Interviewer: What chemical problem does this site pose?

Designer: The target, an HPt domain-containing protein from Planctomycetota, presents a largely helical surface where leucines, methionines and aromatic rings lie beside charges of both signs. A binder has to cover the greasy parts while giving partners to the polar groups it buries. All structures and binding outcomes here are computed, and none is measured.

Interviewer: The target sequence is: MRLLNFEMMTNLQNTEPLTNDNNLNLYATLSIFVTKAPRLMDCIQETIKSENITELEEYAAKLIIFSDNAQLEGFTQRVKNLIIAARENNFHIAEKEVESLRESFEKMTKMVCSAI

The starting binder, a nanobody of 125 residues, is: DVQLVESGGGLVQPGGSLRLSCAASGRTFSTYAMGWFRQAPGKAREFVVAILRDGTILDAVSLEGRFTISRDNAKNTVYLQINSLRPEDTAVYYCASSPRGGGLWGVFEDTYAYWGQGTLVTVSS

A model of the two together, with the target as the first chain:
Amino acid sequence: MRLLNFEMMTNLQNTEPLTNDNNLNLYATLSIFVTKAPRLMDCIQETIKSENITELEEYAAKLIIFSDNAQLEGFTQRVKNLIIAARENNFHIAEKEVESLRESFEKMTKMVCSAI
Amino acid sequence: DVQLVESGGGLVQPGGSLRLSCAASGRTFSTYAMGWFRQAPGKAREFVVAILRDGTILDAVSLEGRFTISRDNAKNTVYLQINSLRPEDTAVYYCASSPRGGGLWGVFEDTYAYWGQGTLVTVSS
Repeated sequence: MRLLNFEMMTNLQNTEPLTNDNNLNLYATLSIFVTKAPRLMDCIQETIKSENITELEEYAAKLIIFSDNAQLEGFTQRVKNLIIAARENNFHIAEKEVESLRESFEKMTKMVCSAI
Repeated sequence: DVQLVESGGGLVQPGGSLRLSCAASGRTFSTYAMGWFRQAPGKAREFVVAILRDGTILDAVSLEGRFTISRDNAKNTVYLQINSLRPEDTAVYYCASSPRGGGLWGVFEDTYAYWGQGTLVTVSS
């Protein structure tokens, strides 16, 4: 994944170099998240329609691993909220949560993907 | 659980300056990534500036450096200094935090788990 649009939209005001291994790992983990999240959100949406809480939790746990590795704490928290809603049999709320996650994901990918 | 409260908004004249404050509750504020976002009437919320966990500062290029973030760990507070105010800076300004840190992703709303209610800044001649 390429982050050209992101680098063009922000300034770094810290004088330290960007060669930090943690920064390189963050680029890699975001790329994995962007690659894996669409299918997982599709699977979660299917489990909401079928009210299959066991499979919902399995897919959501995988999605959390990827968002957490990418340090997207807000996204991770919203997936956890989706799980809570499903456990409470509020599948209407869970459906709204997955739709909201998809919208914010698409906004983020437009910011970070230039040619794909 | 983190609570954020913004303050310092108000009516200012073009060319003026304003400092917004965001008081945070929490045990270890100094390791939080903190960001400022704004939402003008009828527009999507947009990134303004952030200070990352390691002290790195990100700012939006389009804002031409007029917005400066600073952190006071003793007071658990972040500040947004806004200089050379323009009418287009009229917006509700939101403080956001990521206690676990967001790395270089401080520009993304999805980095931040906690949000304040916002403070209104109106720039009018």

Numbering runs sequentially along each chain, not by an antibody scheme. Each variant is compared with the template, the best design so far. What does Asp59→Tyr + Asp110→Lys do?

Designer: The modelled interface deteriorates sharply, and the binder cannot be placed reliably. In the template, CDR2's Asp59 hydrogen-bonds to the target's Asn11 and Gln13. CDR3's Asp110 forms a salt bridge with target Arg78 and hydrogen-bonds to Ser104 and the backbone of Gly74 and Phe75. Lysine would bring like charge toward Arg78, but either substitution could be responsible.

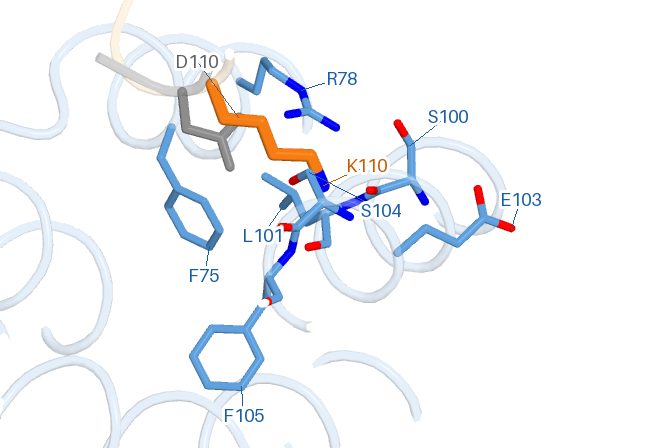
Asp110→Lys laid onto the template's pose near target Phe75, Arg78 and Ser104, with the old side chain gray, the new one orange and target residues blue. These views use one predicted model apiece and draw its polar contacts as dashes; only those that persist from model to model count as bonds in the text.

Interviewer: And Thr56→Tyr + Asp110→Trp?

Designer: That ranks far worse, with no dependable pose. Thr56, in CDR2, only grazes the target's Asn14. Tryptophan at 110 cannot form the salt bridge and needs much more room than aspartate, so I suspect it more, though the pair is not separated.

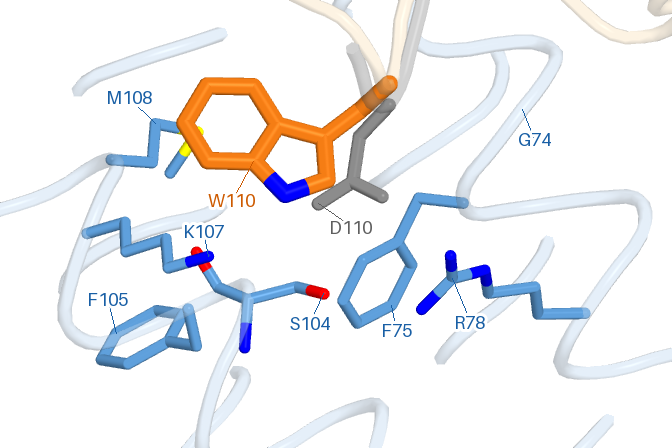
Asp110→Trp among target Gly74, Phe75, Arg78 and Ser104.

Interviewer: What about Glu109→Asp, in CDR3?

Designer: It is predicted to diminish binding. Both acids form a salt bridge with the target's Lys107, but with aspartate the pose shifts. Being one methylene shorter, it may keep that pairing at the expense of the fit elsewhere.

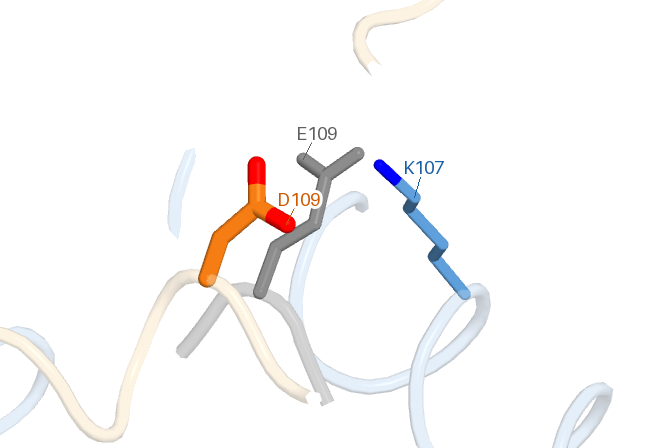
Glu109→Asp beside target Lys107.

Interviewer: How does Gly101→Arg fare?

Designer: It ranks worse. This CDR3 glycine brushes the target's Gln71 and Glu73, while arginine brushes only Gln71 and forms no salt bridge. The binder's Pro99 gains contact with Glu73, so the contacts don't readily explain the result. The loop may need glycine's backbone freedom.

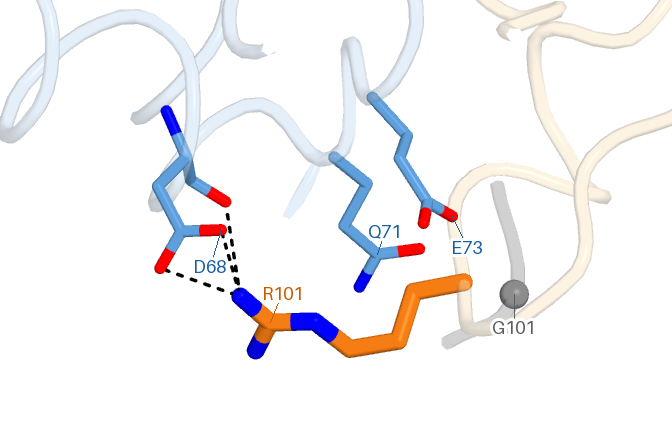
Gly101→Arg near target Asp68, Gln71 and Glu73.

Interviewer: What happens with Thr111→Leu?

Designer: There is a large predicted loss, and the binder's placement becomes uncertain. Thr111, in CDR3, makes a backbone-to-backbone hydrogen bond with the target's Gly74. Leucine has the same backbone groups, so I infer that its bulk, or the missing hydroxyl, disturbs the loop's close approach.

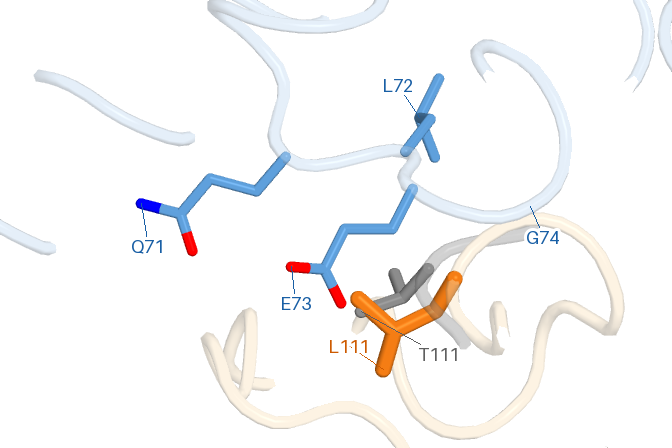
Thr111→Leu beside target Leu72, Glu73 and Gly74.

Interviewer: And Asp54→Leu + Asp110→Arg?

Designer: The modelled interface deteriorates severely, leaving no trustworthy pose. Asp54, in CDR2, has no consistent contact with the target, whereas arginine at 110 puts a long cation where an acid paired with target Arg78. Lysine, tryptophan and arginine at 110 all accompany a predicted collapse. That points to a need for aspartate, although each comes with a second substitution.

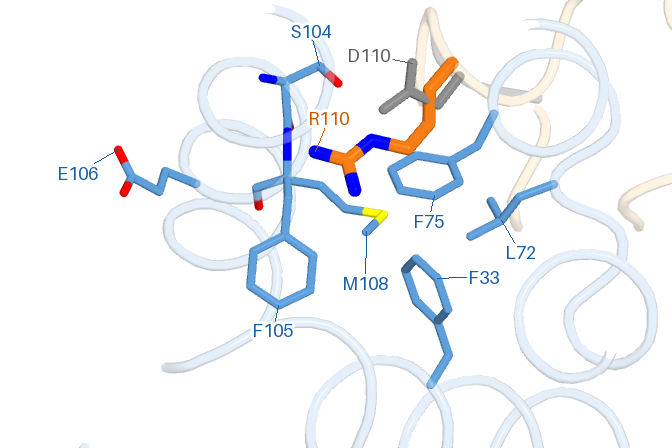
Asp110→Arg laid onto the template's pose near target Phe75, Ser104 and Phe105.

Interviewer: What does Asp59→Ala do on its own?

Designer: It is predicted to diminish binding. The hydrogen bonds to the target's Asn11 and Gln13 disappear, including the backbone one to Asn11, and alanine just skims target Met8. The carboxylate probably helps hold this stretch of CDR2 where its backbone can pair too.

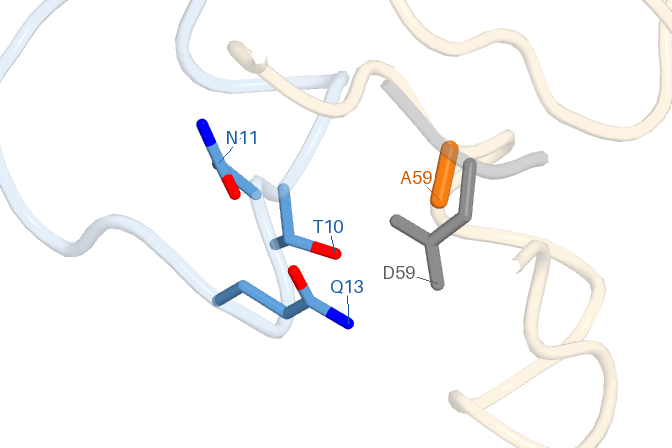
Asp59→Ala near target Thr10, Asn11 and Gln13.

Interviewer: How about Arg100→Lys + Leu104→Ile, both in CDR3?

Designer: The variant ranks worse. Lysine keeps arginine's contacts with the target's Glu73 but loses the salt bridge to Asp68. Leu104 rests against target Asn23 and Tyr27, while isoleucine makes only glancing contact with Asn23 and Leu26. Arginine's broad guanidinium and leucine's later branching may each reach further, but I can't apportion the cost.

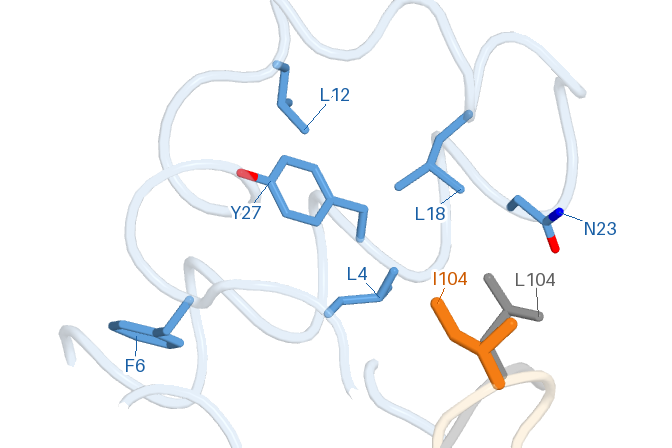
Leu104→Ile near target Leu18, Asn23 and Tyr27.

Interviewer: What is the outcome of Ser98→Arg?

Designer: A large predicted loss, with no settled placement. Ser98, in CDR3, hydrogen-bonds to the target's Glu73. Arginine could complement that acid in principle, but the binder's Arg100 and Ala113 already lie against it, so there may be room only for a small side chain.

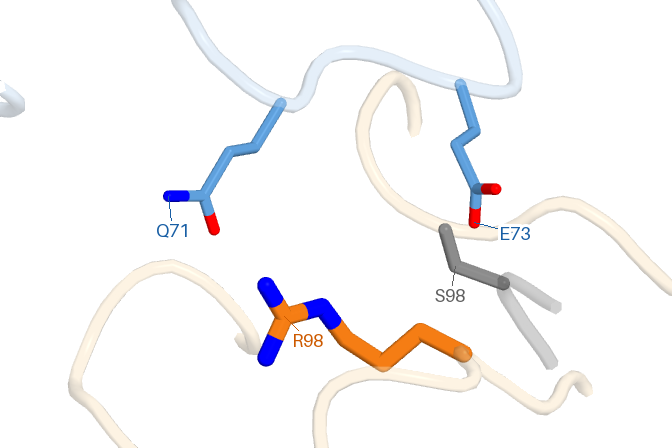
Ser98→Arg near target Gln71 and Glu73.

Interviewer: And Trp105→Ile + Phe108→Leu, in CDR3?

Designer: The modelled interface improves, and this becomes the template. Trp105 lay against the target's Leu26, Tyr27 and Leu30 and hydrogen-bonded to the backbone of Ala70. Isoleucine retains Leu26 and adds Gln71. At 108, leucine keeps target Met108 and Val112 and exchanges Met111 for Phe6. Smaller aliphatic side chains may let the loop settle more comfortably while staying hydrophobic, but neither can be credited alone.

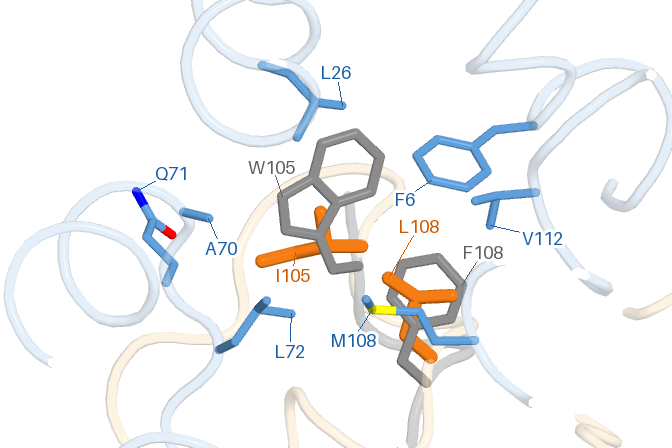
Trp105→Ile + Phe108→Leu among target Phe6, Leu26, Gln71, Met108 and Val112.

Interviewer: On that template, what does Pro99→Ser + Gly101→Arg do?

Designer: It ranks worse. Proline only brushed the target's Glu73, and serine hydrogen-bonds to it, while arginine loses glycine's light contact there. The pose shifts, and the binder's Ile57 and Asp59 lose their backbone bonds to target Gln13 and Asn11. New bonds in CDR3 seem not to repay the disruption in CDR2. Gly101→Arg was unfavorable alone too, so serine's own effect is unclear.

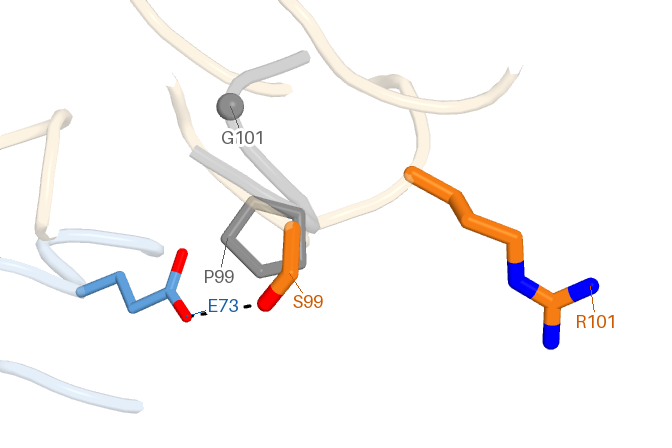
Pro99→Ser + Gly101→Arg near target Glu73.

Interviewer: What about Ile57→Thr?

Designer: It ranks about the same, and the template stays. Isoleucine leans on the target's Gln13 and pairs with its backbone, whereas threonine makes no lasting contact. Meanwhile the binder's Thr111 gains a backbone bond to target Glu73. That may compensate, or the Gln13 contact may simply matter little.

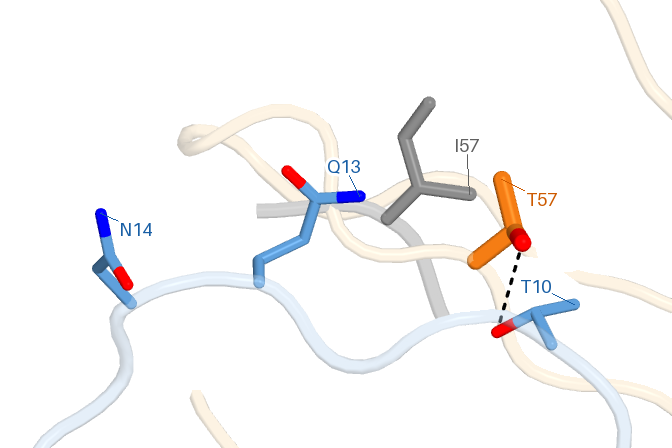
Ile57→Thr near target Thr10, Gln13 and Asn14.

Interviewer: And Leu58→Val?

Designer: This is a predicted loss. Leucine sits against the target's Thr10 and Leu12, and the shorter valine holds neither. The pose moves, and the backbone bonds from the binder's Ile57 and Asp59 vanish as well. Leucine's reach appears to steady its CDR2 neighbors.

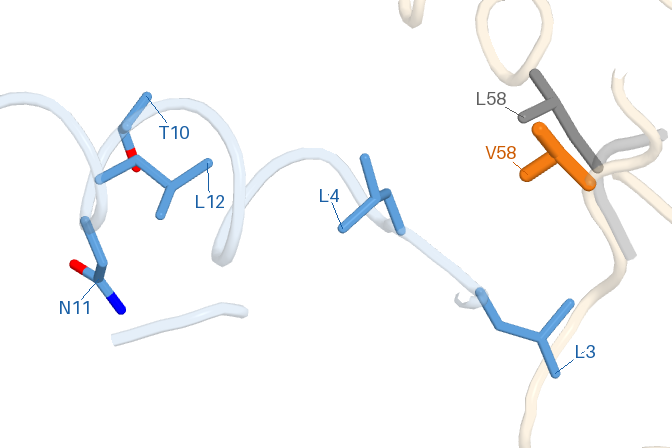
Leu58→Val near target Thr10, Asn11 and Leu12.

Interviewer: How does Ile57→Phe + Leu108→Ile come out?

Designer: The modelled interface deteriorates. Phenylalanine still touches the target's Gln13 but lacks the backbone bond. Isoleucine at 108 retains target Met108 and loses Phe6 and Val112. Since threonine at 57 gave up that same bond without a net cost, I lean toward poorer packing at 108, though the new ring may also contribute.

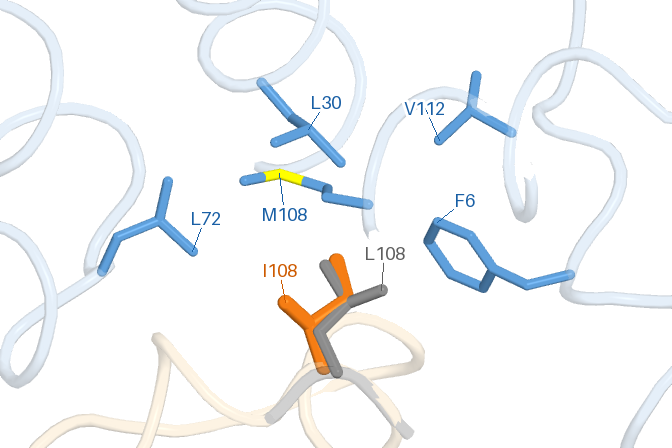
Leu108→Ile near target Phe6, Met108 and Val112.

Interviewer: What does Leu104→Phe do?

Designer: It is predicted to boost binding and becomes the template. In the preceding template, Leu104 faces the target's Phe6, Glu7 and Leu18. Phenylalanine instead lies across Asn23, Leu26, Tyr27 and Leu30, much of the surface that the binder's Trp105 originally covered. The binder's Leu108 loses touch with target Phe6, yet the broad ring seems to more than make up for it.

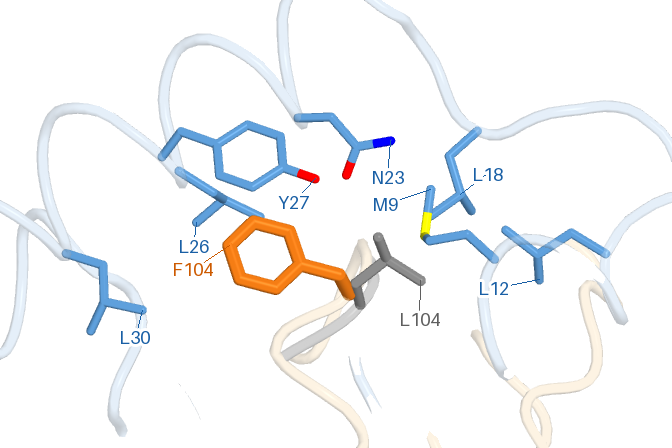
Leu104→Phe near target Asn23, Leu26, Tyr27 and Leu30.

Interviewer: Which design is best overall?

Designer: The one carrying Leu104→Phe + Trp105→Ile + Phe108→Leu. It ranks far better than the start, and its interface is modelled with confidence. Its sequence is: DVQLVESGGGLVQPGGSLRLSCAASGRTFSTYAMGWFRQAPGKAREFVVAILRDGTILDAVSLEGRFTISRDNAKNTVYLQINSLRPEDTAVYYCASSPRGGGFIGVLEDTYAYWGQGTLVTVSS

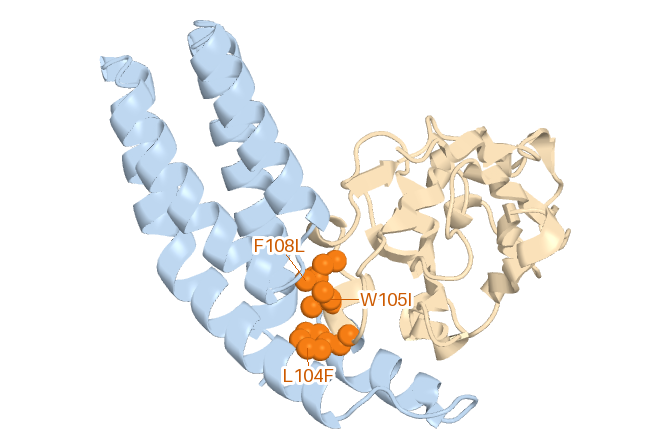
The whole final complex, with the target pale blue, the binder pale orange and side chains that differ from the start as orange spheres.

Interviewer: So what does this target want from a binder?

Designer: The predictions favor a CDR3 that combines fitted hydrophobic side chains with specific polar contacts. The hydrophobic set is an aromatic ring at 104 over the target's Leu26, Tyr27 and Leu30, isoleucine at 105 against Leu26 and Gln71, and leucine at 108 against Met108 and Met111. The ring's benefit is shown only alongside those smaller neighbors.

On the polar side, they favor keeping binder Asp110 for target Arg78 and Ser104, Glu109 for Lys107, Arg100 for Asp68 and Glu73, a small Ser98 for Glu73, and Thr111 against the backbone of Gly74. In CDR2, Leu58 supplies reach to target Leu12 and Asp59 a hydrogen bond to Asn11, while position 57 tolerates threonine.

They argue against bulky or positive residues at 110, leucine at 111, shorter side chains at 58, 59 or 109, and arginine at 98 or 101, even with target acids nearby. Here a side chain's length and shape appear to matter as much as its charge.